The target is a DUF4123 domain-containing protein from Rhodobacterales, possibly a single domain of it, and the starting design is a 73-residue minibinder.

Target sequence: MPHFALIDAARDDAIYNLLIREPGAESLFAGTLDPELARAAPYIVELRPESPFRDALQSYGWPRAWGITCHSTAERAATRRALRRNMQAMLPSGQVGLFRFYDPRVWLPFISASQGAELDPWFDPITDYWAPHPRSGATLRISRNGATARITTEG

Starting design: MLKISSEIDKDKLKRFARALRKQGKIGLLVIIVFKGINIFVRIYKLSDNRFSAAVIYPDGDDWKREEYELELD

Co-folded model of the target and the binder:
Amino acid sequence: MPHFALIDAARDDAIYNLLIREPGAESLFAGTLDPELARAAPYIVELRPESPFRDALQSYGWPRAWGITCHSTAERAATRRALRRNMQAMLPSGQVGLFRFYDPRVWLPFISASQGAELDPWFDPITDYWAPHPRSGATLRISRNGATARITTEG
Amino acid sequence: MLKISSEIDKDKLKRFARALRKQGKIGLLVIIVFKGINIFVRIYKLSDNRFSAAVIYPDGDDWKREEYELELD
Repeated sequence: MPHFALIDAARDDAIYNLLIREPGAESLFAGTLDPELARAAPYIVELRPESPFRDALQSYGWPRAWGITCHSTAERAATRRALRRNMQAMLPSGQVGLFRFYDPRVWLPFISASQGAELDPWFDPITDYWAPHPRSGATLRISRNGATARITTEG
Repeated sequence: MLKISSEIDKDKLKRFARALRKQGKIGLLVIIVFKGINIFVRIYKLSDNRFSAAVIYPDGDDWKREEYELELD
């Protein structure tokens, strides 16, 4: 069952340098990216057991909010397509902006306050998300419980 | 209380609902950044002229969700 990290390369200059060596990494953006954009883009990363990126995330990046993780019933390509459908939001001006759900400081309040059909685009094919709590660093697991998101602390 | 709730009124929510209706979609997420804080406004179409809205904003260590029903002309 595949697990992925959803990573904000803009969070740390070191992230992009790790990602270019990681065979399971792909940007959530479409098409060929300019180098500047590639260093700031969000990425989906397949978390393999002996990945150097996974080690860096676990030991260093997790408390520094490099991103969130998820479990999906689908492979990377289908999971990426589902996530890409959620990347836009409207700004008050009426213009389209980037919804940075891969940032735990955005994700946790957003998903915890979501209910009913609001959860549908986030929980198929993805079954669970994990995020570091922005203040404590505790790992939170987010799953769907009917019409609400269930959030539990994991140790 | 937080000044964030004074930034969102029913007239503004109706403008977002009109934008949703024009797009022909059933839901819309609007993100407002106010003093470095994200406010989430979620609009759902109930019928051609009726919409529901949820305004989600911080309240202390928690998040507050305020719900409204909107009727457009």

All structures and binding effects described here are computed rather than measured. Residues numbered up to 73 belong to the binder, and the higher numbers all belong to the target.

The binder's first strand pairs with a target strand through backbone hydrogen bonds from L29 and I31 to M90. Its first helix rests against target M90 and P92, while its other strands face the target's helical surface from V106 to E118. Each trial mutates the working design, the best one so far.

## Trial 1

Helix residue A19 touches target M90. R42, in strand 2, lies against target F110, hydrogen-bonds to S114 and forms a salt bridge with E118. How does A19H+R42N look for binding?

Result: Unremarkable, with predicted binding about the same, so the working design stays. H19 still touches M90, and N42 hydrogen-bonds to E118, although binder Y44 and E67 lose their hydrogen bonds to the target. The salt bridge at position 42 appears dispensable.

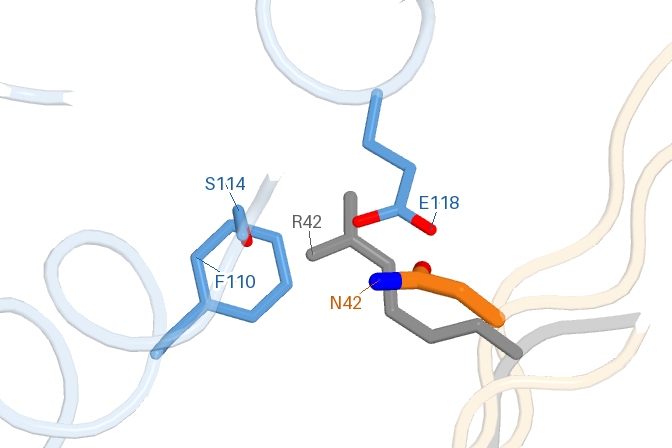
R42N beside target F110, S114 and E118, with the old side chain gray, the new one orange and target residues blue. Throughout, dashed lines are the polar contacts of just the one model drawn; the text counts only contacts that most of the models share.

## Trial 2

F16, in the helix, covers target M90 and P92, and L28, in strand 1, also meets M90. Does F16I+L28W push affinity up or down?

Result: Down, by prediction, and the variant has no reliable placement on the target. Isoleucine may cover less surface, or tryptophan may crowd M90; the pair cannot be separated.

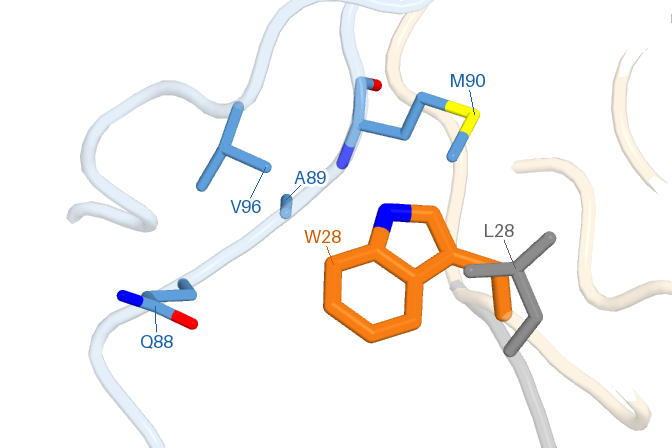
L28W near target Q88, A89, M90 and V96.

## Trial 3

F40, in strand 2, rests against target V106 and F110. Would F40L be a step backward for this binder?

Result: Yes, predicted binding worsens sharply, and the binding position becomes uncertain. Leucine is still hydrophobic, so this patch probably needs the size or flat face of the ring.

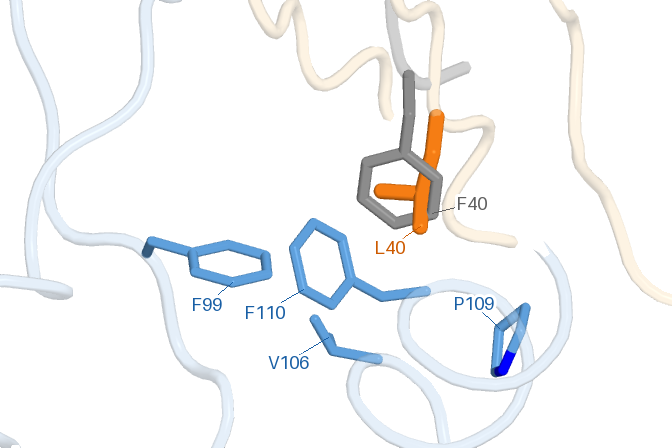
F40L near target F99, V106, P109 and F110.

## Trial 4

L29, on the pairing strand, nestles among target A89, F99 and F110. N38, in strand 2, only grazes target V106. In what direction, if any, would L29I+N38E move binding?

Result: Downward in the prediction, with no dependable bound structure. Isoleucine branches closer to the backbone and may fit leucine's niche poorly, though a new charge near V106 could also contribute.

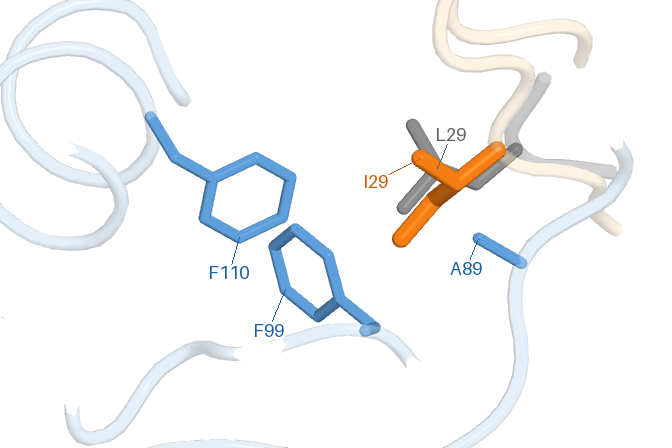
L29I among target A89, F99 and F110.

## Trial 5

Histidine offers a smaller, more polar ring where F40 meets target V106 and F110. How does F40H look for binding?

Result: Poor; predicted binding deteriorates, though less than with leucine, and the pose is uncertain. A flat ring may recover part of the fit, but this patch seems to prefer one that is also large and nonpolar.

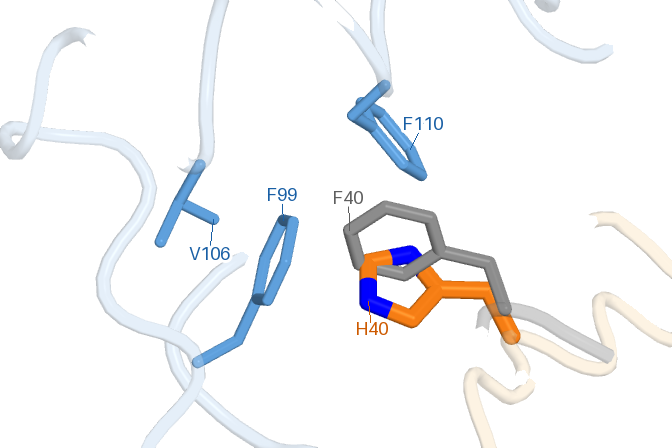
F40H near target F99, V106 and F110.

## Trial 6

F16 covers target M90 and P92, while R42 engages target F110, S114 and E118. In your opinion, does F16M+R42H raise or lower affinity?

Result: Expected affinity falls steeply, and no clear pose emerges. Flexible methionine may replace the ring poorly, or histidine may miss the hydrogen-bonding geometry. Neither mutation is tested alone.

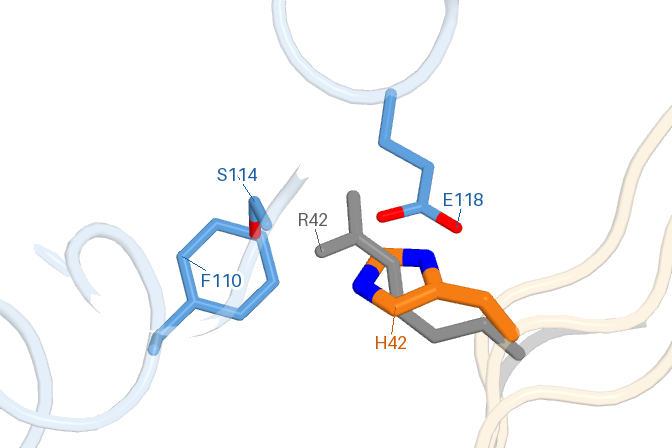
R42H beside target F110, S114 and E118.

## Trial 7

The side chain of L29 sits among target A89, F99 and F110. Would L29E set this binder back?

Result: Yes, by a large predicted margin, leaving no trustworthy pose. Burying a carboxylate among nonpolar groups strips away its water without supplying a partner, which is the likely cost.

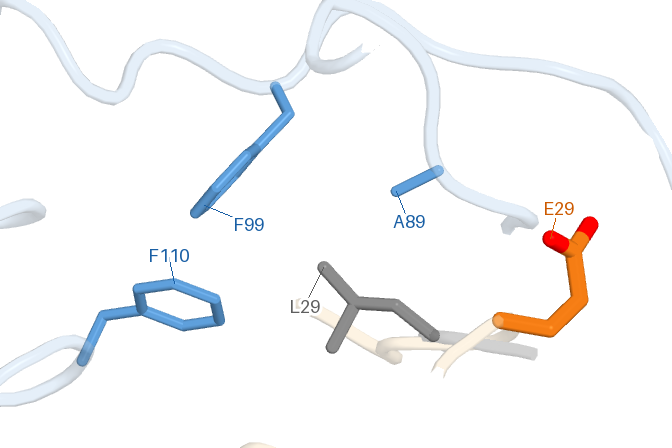
L29E, overlaid on the working design's pose, among target A89, F99 and F110.

## Trial 8

L29 contacts target A89, F99 and F110. R65, in strand 4, hydrogen-bonds to the backbone of target A113, leans on Q115 and forms a salt bridge with E118. Which way, if any, would L29V+R65Y move binding?

Result: Far downward, as modelled, with the placement unresolved. Valine probably underfills the niche, and tyrosine cannot form the salt bridge. Either could explain the loss.

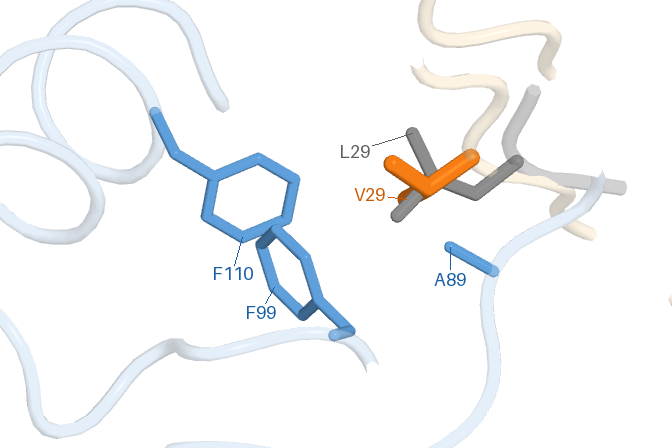
L29V among target A89, F99 and F110.

## Trial 9

R42 and its strand neighbour Y44 both hydrogen-bond or pair with target E118, and R42 also reaches F110 and S114. How does R42E+Y44F look for binding?

Result: Very poor; predicted binding drops greatly, and the pose is doubtful. Repulsion between E42 and target E118 is the likelier cause, since trial 1 loses the Y44 hydrogen bond with little net effect.

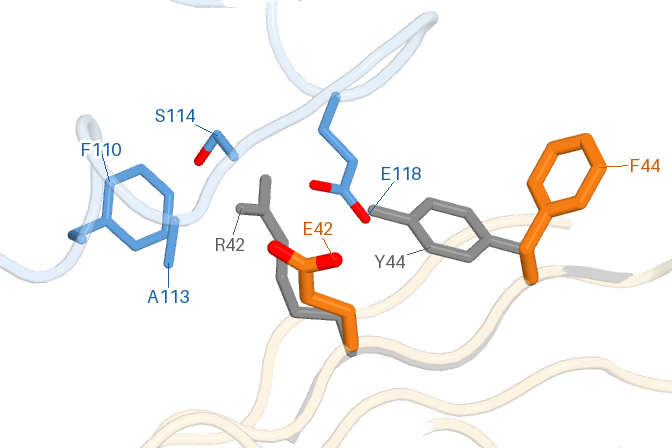
R42E+Y44F, overlaid on the working design's pose, near target F110, A113, S114 and E118.

## Trial 10

G27, in strand 1, and D62 and E69, in strand 4, make no steady target contact. R42 engages target F110, S114 and E118. Does G27V+R42N+D62T+E69I push affinity up or down?

Result: Up, by prediction, and this becomes the working design. V27 meets target A117 and E118, and N42 hydrogen-bonds to S114 and E118. Binder Y44 gains contact with A117, though it and E67 lose their hydrogen bonds; T62 and I69 make no steady contact. The added nonpolar surface at position 27 is a plausible contributor, but no mutation is isolated.

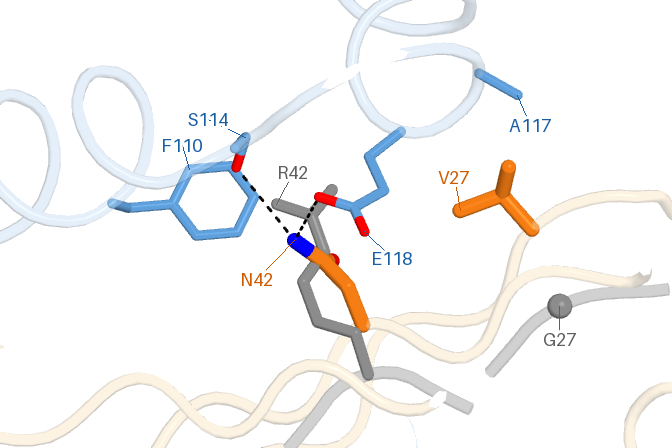
R42N and G27V near target F110, S114, A117 and E118.

## Trial 11

L28 touches target M90, and N42 now hydrogen-bonds to target S114 and E118. Would L28I+N42D be a step backward?

Result: Yes, a long one in predicted binding, with no settled pose. Aspartate swaps a hydrogen-bond donor for a negative charge beside E118, echoing trial 9. The altered branching at position 28 may add to the loss.

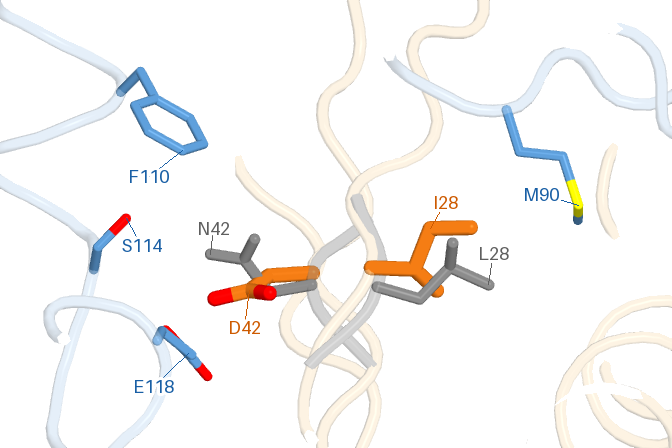
N42D and L28I, overlaid on the working design's pose, near target M90, F110, S114 and E118.

## Trial 12

Loop residue I26 has no steady target contact. L29 meets target A89, F99 and F110, V30 touches M90, and I56, in strand 3, touches A113. In what direction, if any, would I26V+L29V+V30F+I56L move binding?

Result: Steeply downward in the prediction, and the complex is poorly defined. Valine at 29 again accompanies a large loss, although a bulky F30 could also disturb the pairing strand.

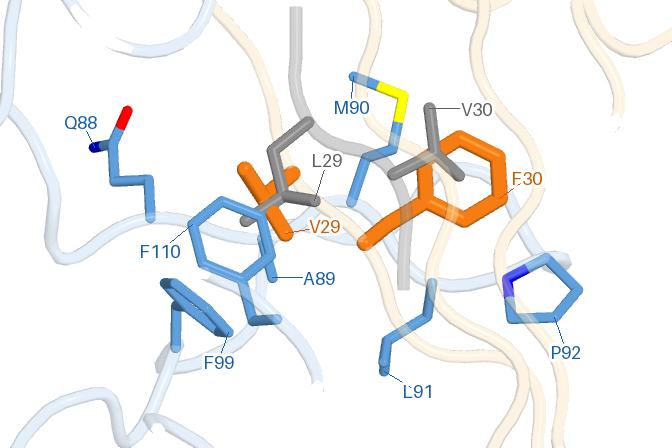
L29V and V30F near target Q88, A89, M90, L91, P92, F99 and F110.

## Trial 13

Helix residue R15 makes no steady target contact. N42 bonds to target S114 and E118, I56 touches A113, and R65 engages A113, Q115 and E118. How does R15M+N42D+I56R+R65V look for binding?

Result: Very poor; computed binding weakens greatly, without a credible pose. Target E118 would gain an acidic neighbour while losing its salt bridge to R65, a plausible explanation, though four mutations share the outcome.

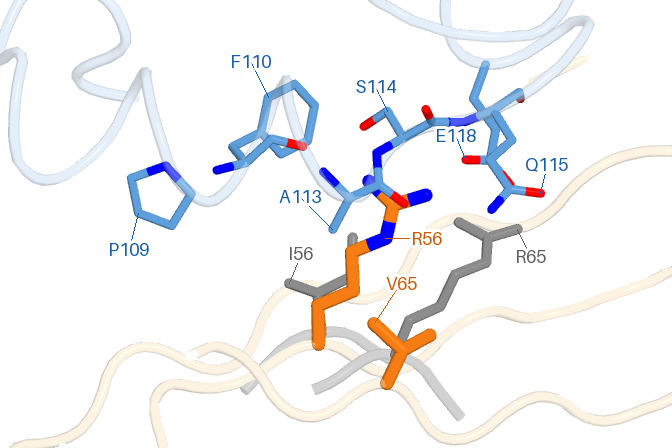
R65V and I56R, overlaid on the working design's pose, near target P109, F110, A113, S114, Q115 and E118.

## Trial 14

In the helix, A19 touches target M90, while Q23 has no steady contact. Would you expect A19E+Q23R to push affinity up or down?

Result: Predicted affinity goes up, and both mutations join the working design. E19 keeps the M90 contact, while R23 reaches M90 and hydrogen-bonds to the backbone of target G94. Arginine's length probably allows this, and opposite charges one turn apart may also steady the helix.

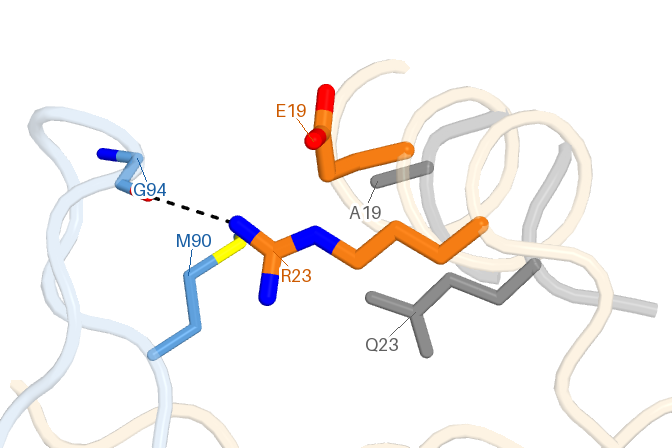
A19E+Q23R near target M90 and G94.

## Trial 15

I32, in strand 1, rests against target P92. E67, in strand 4, no longer has a steady target contact. Would I32V+E67D be a step backward?

Result: Yes, predicted binding worsens greatly. V32 still meets P92, D67 just brushes target Q115, and N42 loses its hydrogen bond to E118. These modest shifts do not readily explain so large a drop.

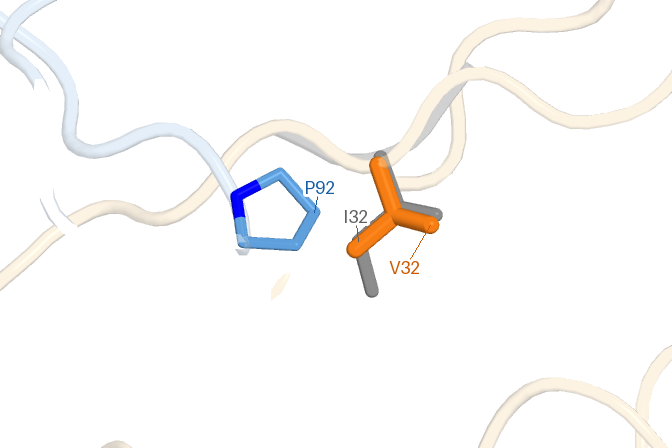
I32V beside target P92.

## Trial 16

I32 touches target P92, and Y44 lies against target A117 and E118. Which way, if any, would I32V+Y44V move binding?

Result: Strongly upward, as modelled, and both mutations are kept. The valines touch the same target residues as their predecessors, so the contacts alone do not explain the gain. Valine suits strands and may let position 44 sit closer to the target helix. Because I32V appears in both this trial and trial 15, its companion mutation seems to decide the direction.

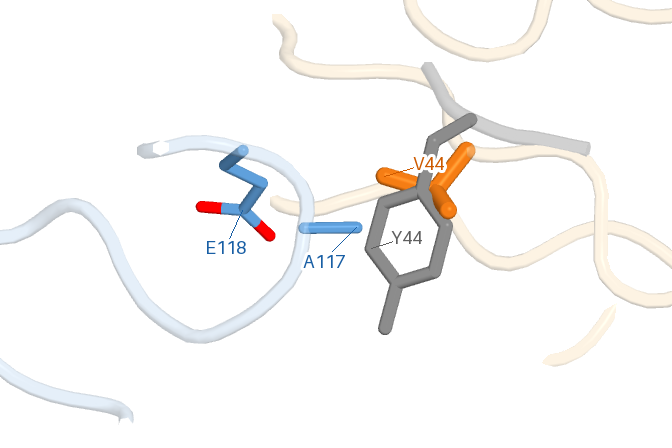
Y44V beside target A117 and E118.

## Trial 17

W63, in strand 4, rests against target P109. How does W63A look for binding?

Result: Promising; predicted binding improves, and the mutation is kept. A63 still touches P109, binder P58 now joins it, and binder D61 hydrogen-bonds to target H133. Removing the bulky ring probably lets this end of the sheet settle closer.

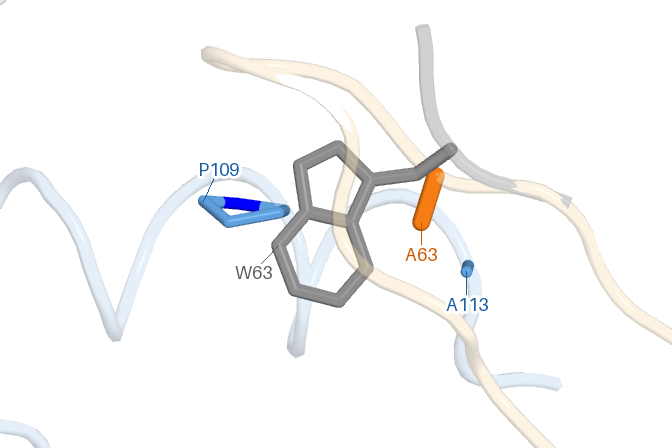
W63A near target P109 and A113.

## The final design

The design from trial 17 is the best overall, with a confidently modelled interface and far better predicted binding than the start. It carries A19E+Q23R+G27V+I32V+R42N+Y44V+D62T+W63A+E69I. Some contacts shift along the way: V27 now meets target P121, F40 lies against F99 and F110, and the R23 contacts from trial 14 are no longer evident.

Final sequence: MLKISSEIDKDKLKRFARELRKRGKIVLLVIVVFKGINIFVNIVKLSDNRFSAAVIYPDGDTAKREEYILELD

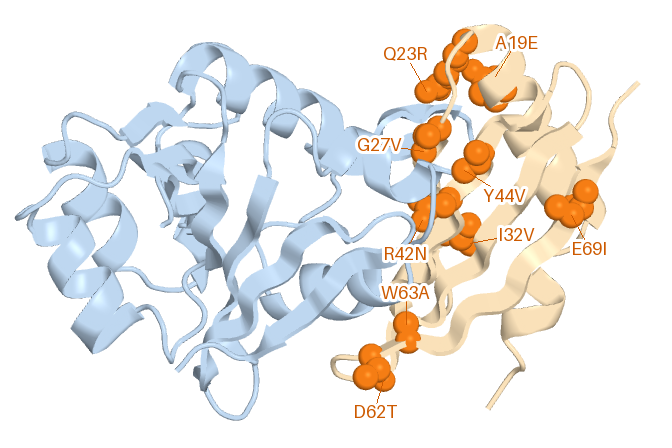
The final complex, with the target pale blue, the binder pale orange and side chains that differ from the start as orange spheres.

## What this target wants

The predictions favor a binder strand paired with target M90 through positions 29 and 31, backed by a hydrophobic cluster against target A89, F99 and F110. They favor leucine at 29 and phenylalanine at 40, where every replacement tried fares worse. F16 and L28 also seem worth keeping beside M90, though they are only changed alongside other mutations.

Around target S114 and E118, the predictions favor hydrogen-bond donors: asparagine or arginine at 42, and arginine at 65. Compact nonpolar side chains suit the nearby helical surface, with valine at 27 and 44 and alanine at 63. The features to avoid, on this computed evidence, are an acid at 42, a charge or early branching at 29, a smaller or more polar side chain at 40, and tryptophan's bulk against target P109.